Target, an EDD domain protein from Aerococcaceae: MKIAYIVDSTAGLKDELKQHPDVYVLNLTINFANGDVYEDSTEDSKVKAFYQRLKEETQLPTTAQPSPGEYYQLMDQLIANNYQAVIVINLSSQLSGTFQTSQMVLNEYSDRLMVTAIDSKGTSVVIENMLEQALEMQNMGLTFKEINEKLNWLAEESHIYMVIEDLNNLVKSGRLSSANAFLGSLLQIKPLLEFTDTGAVQVIEKIRTEKKVYKRWEEIVENALQKFPNGIHLRFAHGDAYEAVAAVQETMKKKFPQIKSFGIGYLTPVVGVHGGNGVKGMAIIPVATH

Starting design, an 88-residue minibinder: MIHIMASKEEDEDYPPLGSATVSDDGKIKYYGDSSNFEIDESKGIEVEDRKFRLKKISKEVKFVNFFDRSGKLLKRYDLDNQKEIEIV

Predicted complex (target, then binder):
């Protein structure tokens, strides 16, 4: 069965995945106050330039989802190229309208091919790893239905944790859960954040140092290893903070050699608008490919 | 086909509280949390040559945006001020 995979640009795909013949990326965009439009990217020079410009902006830029027209154009192309199924994996429906747009467009094609849109309830390296596992499952001979079931399981069971330098961008853009809107005393601390079961972003602990955050991450990983006897993938992502996450990954490799795989990815500029400079994330993704 | 998005914020990228499609023959399909809005095609907000009534709308919804299939914004309606917002 010929299956096409569509992800949004926040997946931050490494080049190997972007070059896969059955993988398609639709970009979100960034709108600066002066009218400049920046397309999302994983190219090192563009990502670095974005984070430098973000430091200098007096007015927080906005982000824009891919248009329905872009999804329609791609779906028509996929039909013309004899795809029999399409799987879309989107960033959290609580953070962007992209998932609902995917659902609306895909519904128009449901009588011509098998289609599904997956709300990852996350972003970044979670989407990338879900895509990697989906491609592996297809190579193992799993059907569209089986892959869809396992991807929805991954969306439910994967978790993202973050530490950020400043909550300001999340608050200004409206992407911090309303349950945490009254935590104005979070100034001068390093809050530990998570994506909730619905894919919203919330503060879960007030932690004063990054060292203590990383120790808390070790505890979370230890608990996850007990919960998932078939193993986990551990992923890190950063907003212009590679060295910090690289050091954390090395500590985790030494402490938990049983983890199935490790990796470091980007928080692309679109995600960086909301998370700000210096964001560091850890994603725990269970193994579905056993 | 008309795409309709109910939003808490004016920002176009802010995740909608609910969405719907209305086909040319009037079939309505809802996406997201359907408890936040309900619509029919009868009277009210004029979008091109069609009219839409907001039958149910939660207090969290501040804007209702109408798009064509391509994603072109056809109309933005501000619920607090009950007026059309200029499309830029």
């Amino acid at each position: 069965m010929k299956i096409a995979y569509i992800v949004d640009s926040t997946a931050g795909l490494k080049d190997e995945l972007k070059q896969h013949p059955d993988v398609y990326v639709l970009n979100l965009t960034i709108n600066f106050a002066n009218g400049d439009v920046y397309e999302d990217s994983t190219e090192d020079s563009k990502v670095k330039a974005f984070y430098q410009r973000l430091k200098e902006e007096t007015q927080l830029p906005t982000t824009a989802q891919p248009s329905p027209g872009e999804y329609y154009q791609l779906m028509d192309q996929l039909i013309a190229n004899n795809y029999q199924a399409v799987i879309v994996i989107n960033l959290s429906s609580q953070l962007s309208g992209t998932f609902q747009t995917s659902q609306m467009v895909l519904n128009e094609y449901s009588d011509r091919l098998m289609v599904t849109a997956i709300d990852s309830k996350g972003t970044s390296v979670v989407i990338e790893n879900m895509l990697e596992q989906a491609l592996e499952m297809q190579n193992m001979g799993l059907t569209f239905k089986e892959i869809n079931e396992k991807l929805n399981w991954l969306a439910e069971e994967s978790h993202i944790y973050m530490v950020i330098e400043d909550l300001n961008n999340l608050v200004k853009s409206g992407r911090l859960s309303s349950a945490n809107a009254f935590l104005g005393s979070l100034l001068q601390i390093k809050p530990l954040l998570e994506f909730t079961d619905t894919g919203a972003v919330q503060v879960i602990e007030k932690i004063r140092t990054e060292k203590k955050v990383y120790k808390r991450w070790e505890e979370i990983v230890e608990n996850a290893l007990q919960k998932f006897p078939n193993g986990i993938h551990l992923r890190f992502a950063h907003g212009d903070a590679y060295e910090a996450v690289a050091a954390v990954q090395e500590t985790m490799k030494k402490k938990f050699p049983q983890i199935k795989s490790f990796g470091i990815g980007y928080l692309t500029p679109v995600v960086g608008v909301h998370g700000g400079n210096g964001v560091k994330g850890m994603a725990i993704i269970p193994v579905a490919t056993h | 086909m008309i795409h309709i998005m109910a939003s808490k914020e004016e920002d176009e990228d802010y995740p909608p509280l609910g969405s719907a499609t209305v086909s040319d023959d009037g079939k309505i399909k809802y996406y997201g949390d359907s408890s936040n809005f309900e619509i029919d095609e009868s009277k009210g907000i004029e979008v091109e040559d069609r009219k839409f009534r907001l039958k149910k709308i939660s207090k969290e919804v501040k804007f209702v945006n109408f798009f064509d299939r391509s994603g072109k914004l056809l109309k933005r309606y501000d619920l607090d001020n009950q007026k059309e917002i200029e499309i830029v």

The target site combines a helical surface (Pro68, Tyr72, Gln100, Met104, Asn107, Glu108), a strand around Thr63, and loops carrying Gln94 to Ser96 and Gly174 to Arg175. All structures and binding outcomes here are computed, and none has been tested experimentally. Every mutation is in the binder and is judged against the working design, the best so far.

## Round 1

Problem: His3 hydrogen-bonds to target Tyr72, Ser19 to target Gln100, and Ser70's backbone to target Gly69. Met5 grazes the target. What would you predict for H3Y, M5F, S19I and S70K?

Solution: A large predicted decline, with no reliable binding pose. Isoleucine cannot supply serine's side-chain hydrogen bond, though any of these mutations could be responsible.

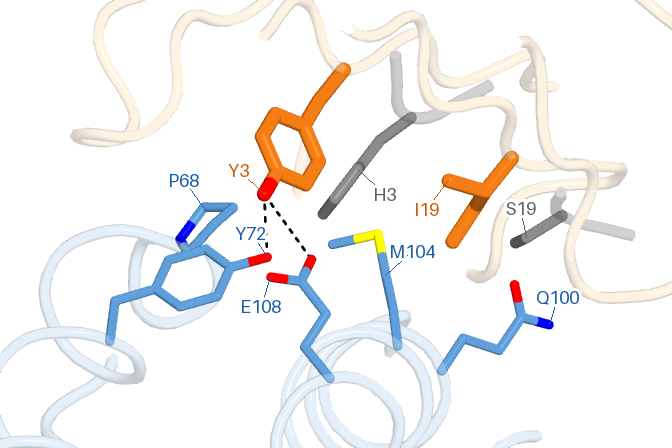
H3Y and S19I near target Tyr72 and Gln100, with old side chains gray, new ones orange and target residues blue. Dashes in these pictures mark polar contacts in a single prediction; only those that persist from model to model count as bonds in the text.

## Round 2

Problem: Loop residues Glu9 and Phe37 have no steady target contacts. Are E9K and F37I bad news for predicted binding?

Solution: No, good news, and both enter the working design. Lys9 brushes target Lys172, Ser173 and Gly174, while Ile37 still has no steady partner. Such light contact does not explain the gain.

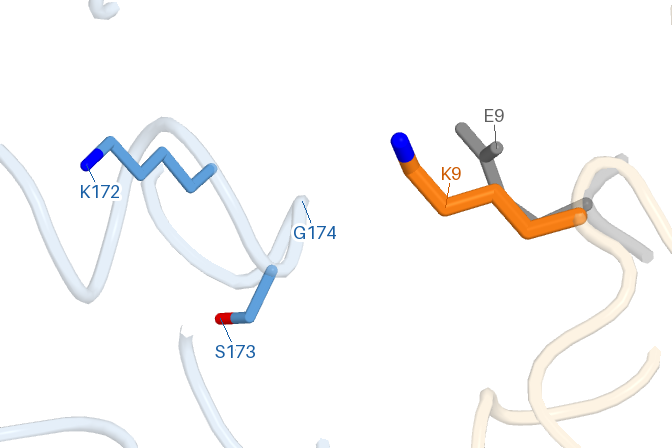
E9K beside target Lys172, Ser173 and Gly174.

## Round 3

Problem: His3 rests on target Pro68 and Tyr72, and Asp11 forms a salt bridge with target Arg175. Pro16 contacts target Gln100, and Tyr31 hydrogen-bonds to target Asn107. Is the H3F, D11K, P16S, Y31R variant a predicted downgrade?

Solution: Yes, a large one, with no dependable pose. Lys11 may repel Arg175, but its effect cannot be separated from the others.

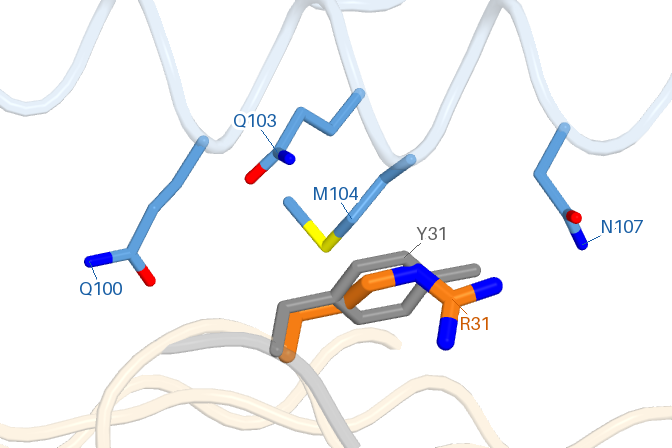
Y31R, laid onto the earlier design's pose, with target Gln103, Met104 and Asn107.

## Round 4

Problem: Ser19 hydrogen-bonds to target Gln100. Tyr31 lies against target Gln103 and Met104 and bonds to Asn107. Do S19H and Y31F weaken predicted binding?

Solution: Yes, it is weaker. Both new rings touch target Met104, and Phe31 still reaches Asn107, but both hydrogen bonds disappear, as does Pro16's backbone bond to Gln100. A new bond from binder Glu12 to target Gln65 apparently cannot compensate.

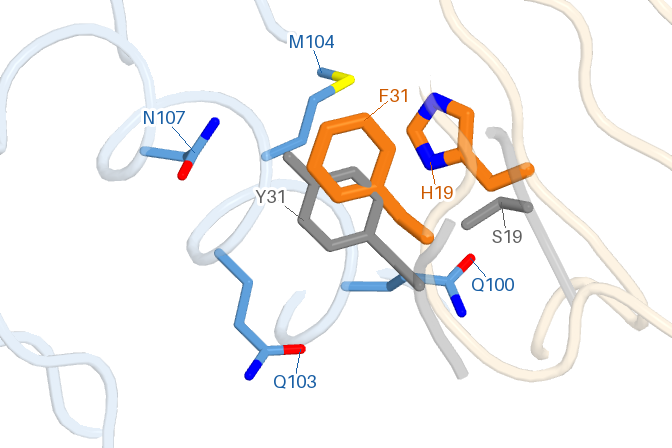
Y31F and S19H with target Gln100, Met104 and Asn107.

## Round 5

Problem: Lys29 and Tyr31 both contact target Asn107, the tyrosine through a hydrogen bond. Would you expect K29M and Y31H to loosen the binder's hold?

Solution: Yes, the predicted hold loosens greatly, and no clear pose emerges. Methionine lacks lysine's polar tip and histidine is shorter than tyrosine, so Asn107 may be left without a suitable partner.

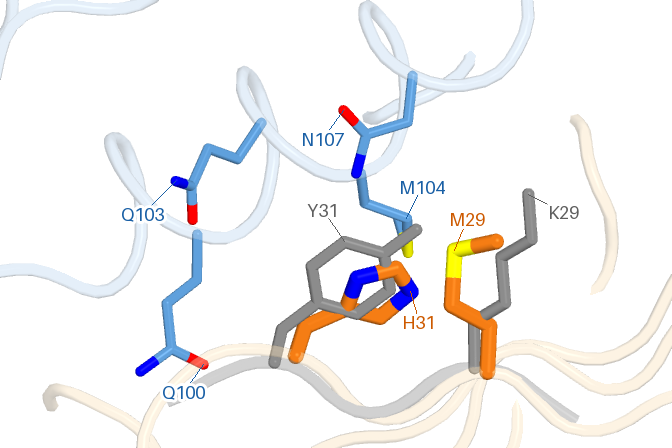
Y31H and K29M near target Met104 and Asn107.

## Round 6

Problem: Pro15 nestles against target Gln94, Leu95 and Ser96, while Gly32 skims target Gln100. What outcome would you anticipate from P15R and G32S?

Solution: A steep predicted decline, without a credible pose. A long, charged arginine probably fits poorly where a compact ring sat, although losing glycine's backbone freedom could also matter.

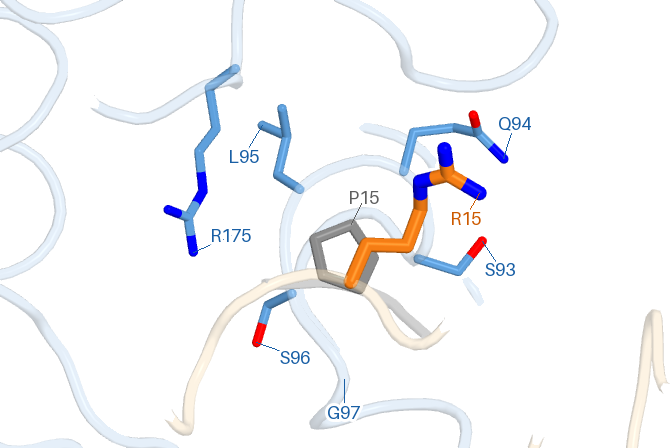
P15R beside target Gln94, Leu95 and Ser96.

## Round 7

Problem: Tyr14 leans on target Gly174, and Gly71 lightly touches target Pro68. Do Y14F and G71N spell trouble for predicted binding?

Solution: Yes, serious trouble. Phe14 adds contact with target Arg175, and Asn71 meets target Ser67 and Pro68. However, binder His3 leaves Pro68 and binder Ser70 loses its backbone bond to target Gly69. Replacing glycine may distort that loop, though the missing tyrosine hydroxyl could contribute.

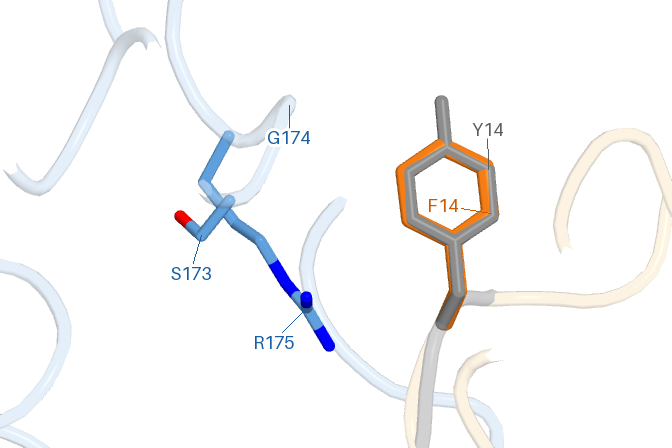
Y14F with target Gly174 and Arg175.

## Round 8

Problem: Tyr14 touches target Gly174, Pro16 and Ser70 make backbone bonds to target Gln100 and Gly69 respectively, and Gly32 grazes Gln100. Should the Y14S, P16I, G32E, S70H variant be considered a predicted downgrade?

Solution: Yes, a severe one, with no trustworthy pose. Removing both an aromatic ring and a rigid proline plausibly unsettles the binder loop that carries them, but no mutation is isolated.

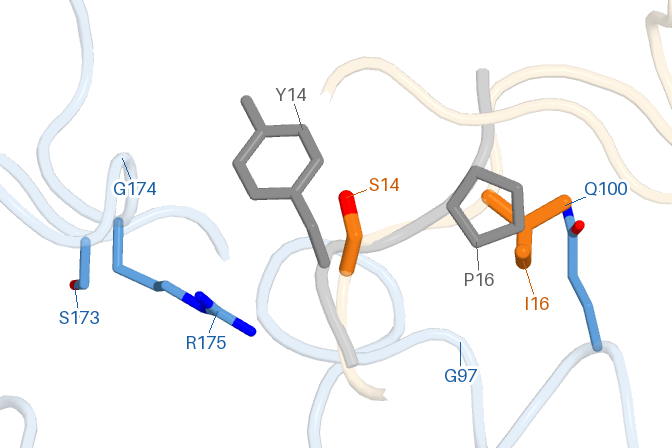
P16I and Y14S near target Gln100 and Gly174.

## Round 9

Problem: Asp13 hydrogen-bonds to target Thr63, Ser96 and Gly97 and forms a salt bridge with target Arg175. Pro16 sits against target Gln100. Do D13G and P16E make this a weaker binder in the model?

Solution: Yes, far weaker, and its placement becomes uncertain. Glycine removes the carboxylate that ties into this polar pocket, and both mutations probably make the loop floppier.

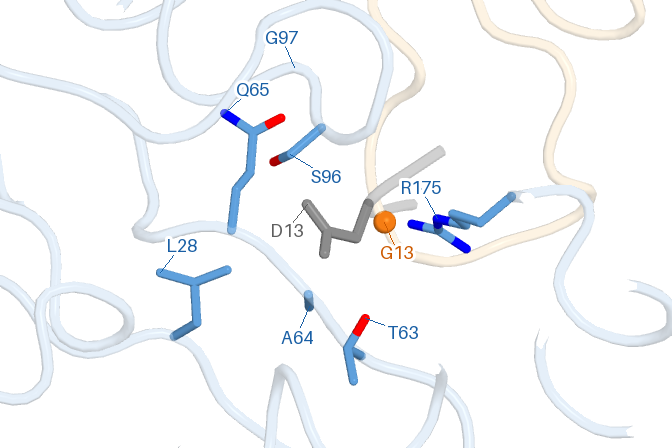
D13G among target Thr63, Ser96, Gly97 and Arg175.

## Round 10

Problem: Pro15 lies along target Gln94 to Ser96, and Tyr31 hydrogen-bonds to target Asn107. Are P15N and Y31F expected to loosen the hold?

Solution: Yes, the predicted hold is much looser, with no convincing pose. Phe31 allowed a pose in round 4, which casts suspicion on the loss of proline or on the combination.

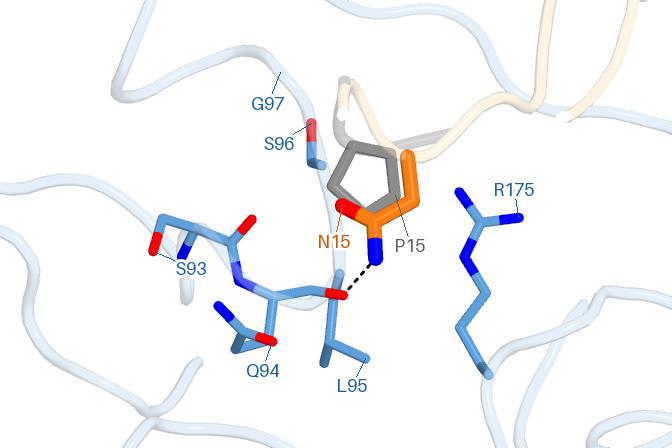
P15N beside target Gln94, Leu95 and Ser96.

## Round 11

Problem: Met5 skims target Thr101 and Met104. Gly18 grazes target Gln100, Ser19 hydrogen-bonds to it, and Leu73 has no steady target contact. What do you predict for M5Q, G18E, S19T and L73K?

Solution: A predicted improvement, and all join the working design. Thr19 keeps the hydrogen bond to Gln100 and adds a backbone bond and packing there, while the other new residues make little or no contact. Binder Asp11 loses its salt bridge to target Arg175. Threonine retains a hydroxyl and favors strands, making it a plausible but unproven source of the gain.

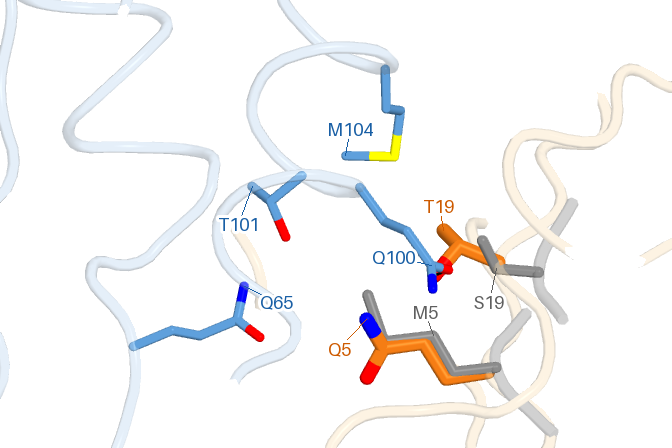
S19T and M5Q with target Gln65, Gln100 and Thr101.

## Round 12

Problem: Tyr14 touches target Gly174, Glu18 brushes target Gln100, and Tyr31 bonds to target Asn107. Arg69 rests on target Tyr72 and pairs with Glu108. Are Y14F, E18A, Y31F and R69G bad news for modeled binding?

Solution: Yes, very bad news. Phe31 loses the Asn107 hydrogen bond, and Gly69 in the binder loses the salt bridge and most contact with Tyr72. These losses likely outweigh new contacts from binder Phe14 to target Arg175 and binder His3 to Tyr72.

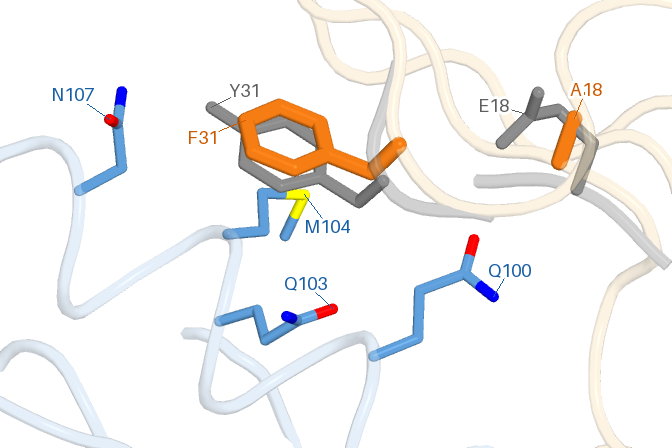
Y31F and E18A near target Gln100, Met104 and Asn107.

## Round 13

Problem: His3 contacts target Pro68 and Met104, Tyr14 target Gly174, and Pro15 target Gln94 to Ser96. Ser70 bonds to target Gly69 through its backbone. Is the H3R, Y14F, P15N, S70N variant a computed downgrade?

Solution: Yes, a major one. Asn70 keeps its backbone bond, but Arg3 leaves Pro68, Phe14 shifts to target Arg175, and Asn15 only skims the target. Binder Asp13 and Pro16 also lose backbone bonds, suggesting that the whole loop has slipped.

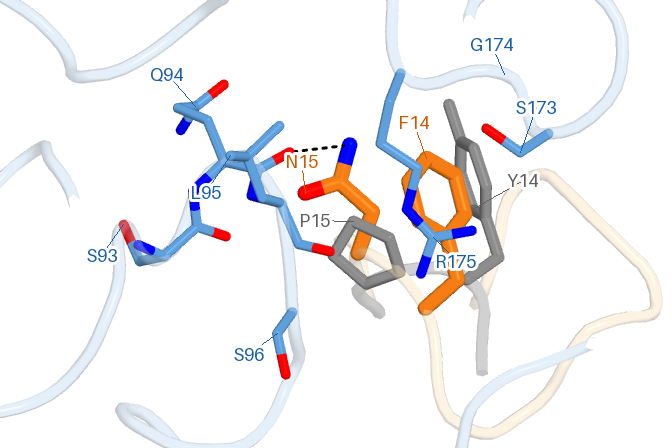
P15N and Y14F with target Gln94 to Ser96, Gly174 and Arg175.

## Round 14

Problem: Gln5 lightly touches target Gln65 and Thr101. Asp13 bonds to target Thr63 and pairs with target Arg175. Do Q5L and D13A weaken predicted binding?

Solution: Yes, greatly, leaving no reliable pose. Position 5 has already accepted hydrophobic methionine, so the missing carboxylate at 13 is the likelier cause, echoing round 9.

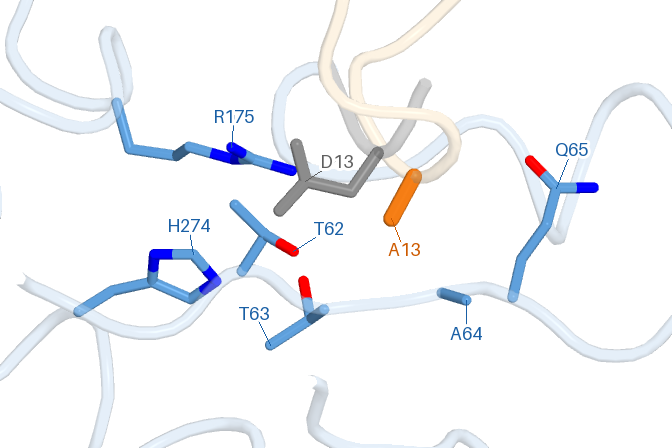
D13A with target Thr62, Thr63 and Arg175.

## Round 15

Problem: Glu10 has no steady target contact. Asp13 touches target Thr62, bonds to Thr63 and forms a salt bridge with Arg175. Would you expect E10D and D13E to loosen the hold?

Solution: No, the predicted hold tightens, and both enter the working design. Glu13 keeps the salt bridge and a bond to Thr63. It also bonds to target Ser96 and Gly97, as Asp13 did earlier, and reaches target Leu28, Ala64 and Gln65. The longer acid probably fills the pocket better, though Asp10, still without a steady partner, could help indirectly.

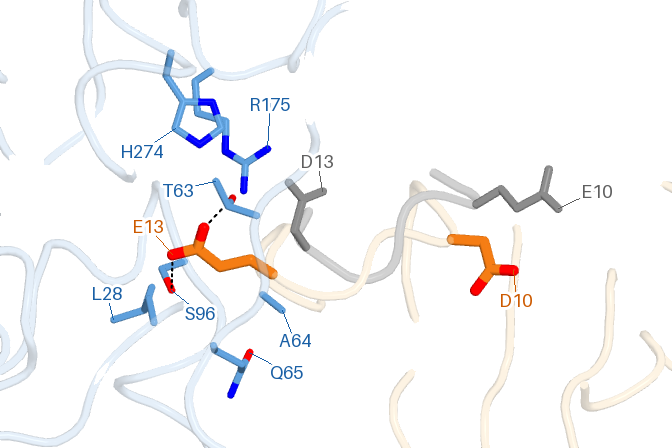
D13E and E10D with target Leu28, Thr63, Ser96 and Arg175.

## Round 16

Problem: Pro16 presses against target Gln100 and bonds to it through the backbone. Lys29 hydrogen-bonds to target Asn107. What would you anticipate from P16F and K29E?

Solution: A large predicted decline, with no settled pose. Phenylalanine may crowd the interface or relax the loop, and Glu29 may be repelled by nearby target Glu108.

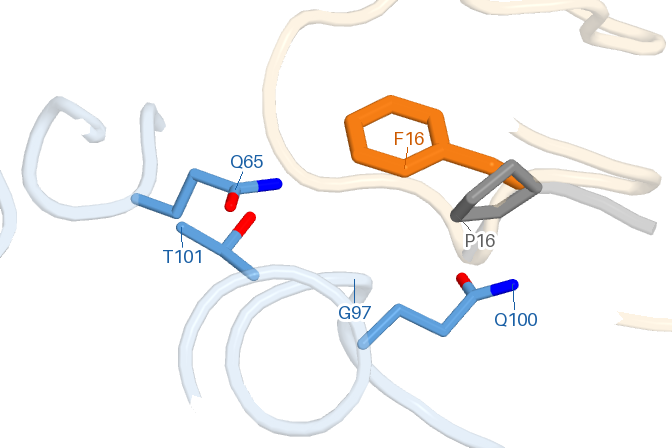
P16F near target Gly97, Gln100 and Thr101.

## The design and its target

The best design comes from round 15 and carries M5Q, E9K, E10D, D13E, G18E, S19T, F37I and L73K. Its predicted binding is far better than the starting design's, and its interface is modeled with confidence. Lys9 now hydrogen-bonds to the backbone of target Ser173.

Final sequence: MIHIQASKKDDEEYPPLETATVSDDGKIKYYGDSSNIEIDESKGIEVEDRKFRLKKISKEVKFVNFFDRSGKKLKRYDLDNQKEIEIV

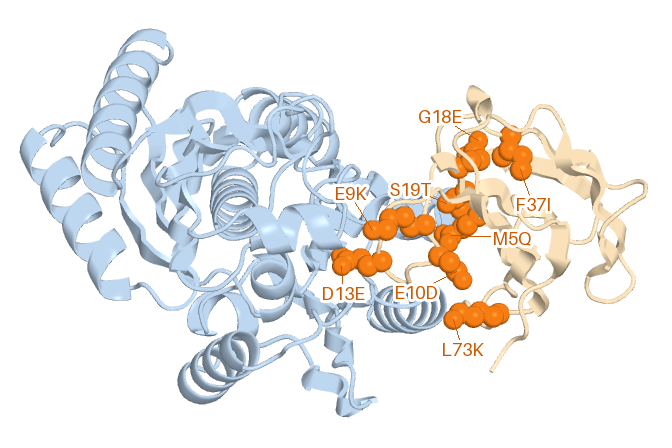
The final complex, with the target pale blue, the binder pale orange and side chains that differ from the start as orange spheres.

The predictions favor an acid at binder position 13, preferably glutamate, linking target Thr63, Ser96 and Arg175. Beside it, they favor tyrosine at 14 against target Gly174 and rigid prolines at 15 and 16 against target Gln94 to Ser96 and Gln100.

Along the target's helices, they favor a small hydroxyl side chain at binder position 19 for Gln100, lysine at 29 and tyrosine at 31 for Asn107, and arginine at 69 for Tyr72 and Glu108. Histidine at 3 covers target Pro68 and Met104, and the backbone at 70 bonds to target Gly69.

The changes to avoid are removing the acid at 13, replacing either proline, trading these tyrosines for phenylalanine, and giving up the hydroxyl at 19. Because the mutations always came in groups, each preference remains an inference.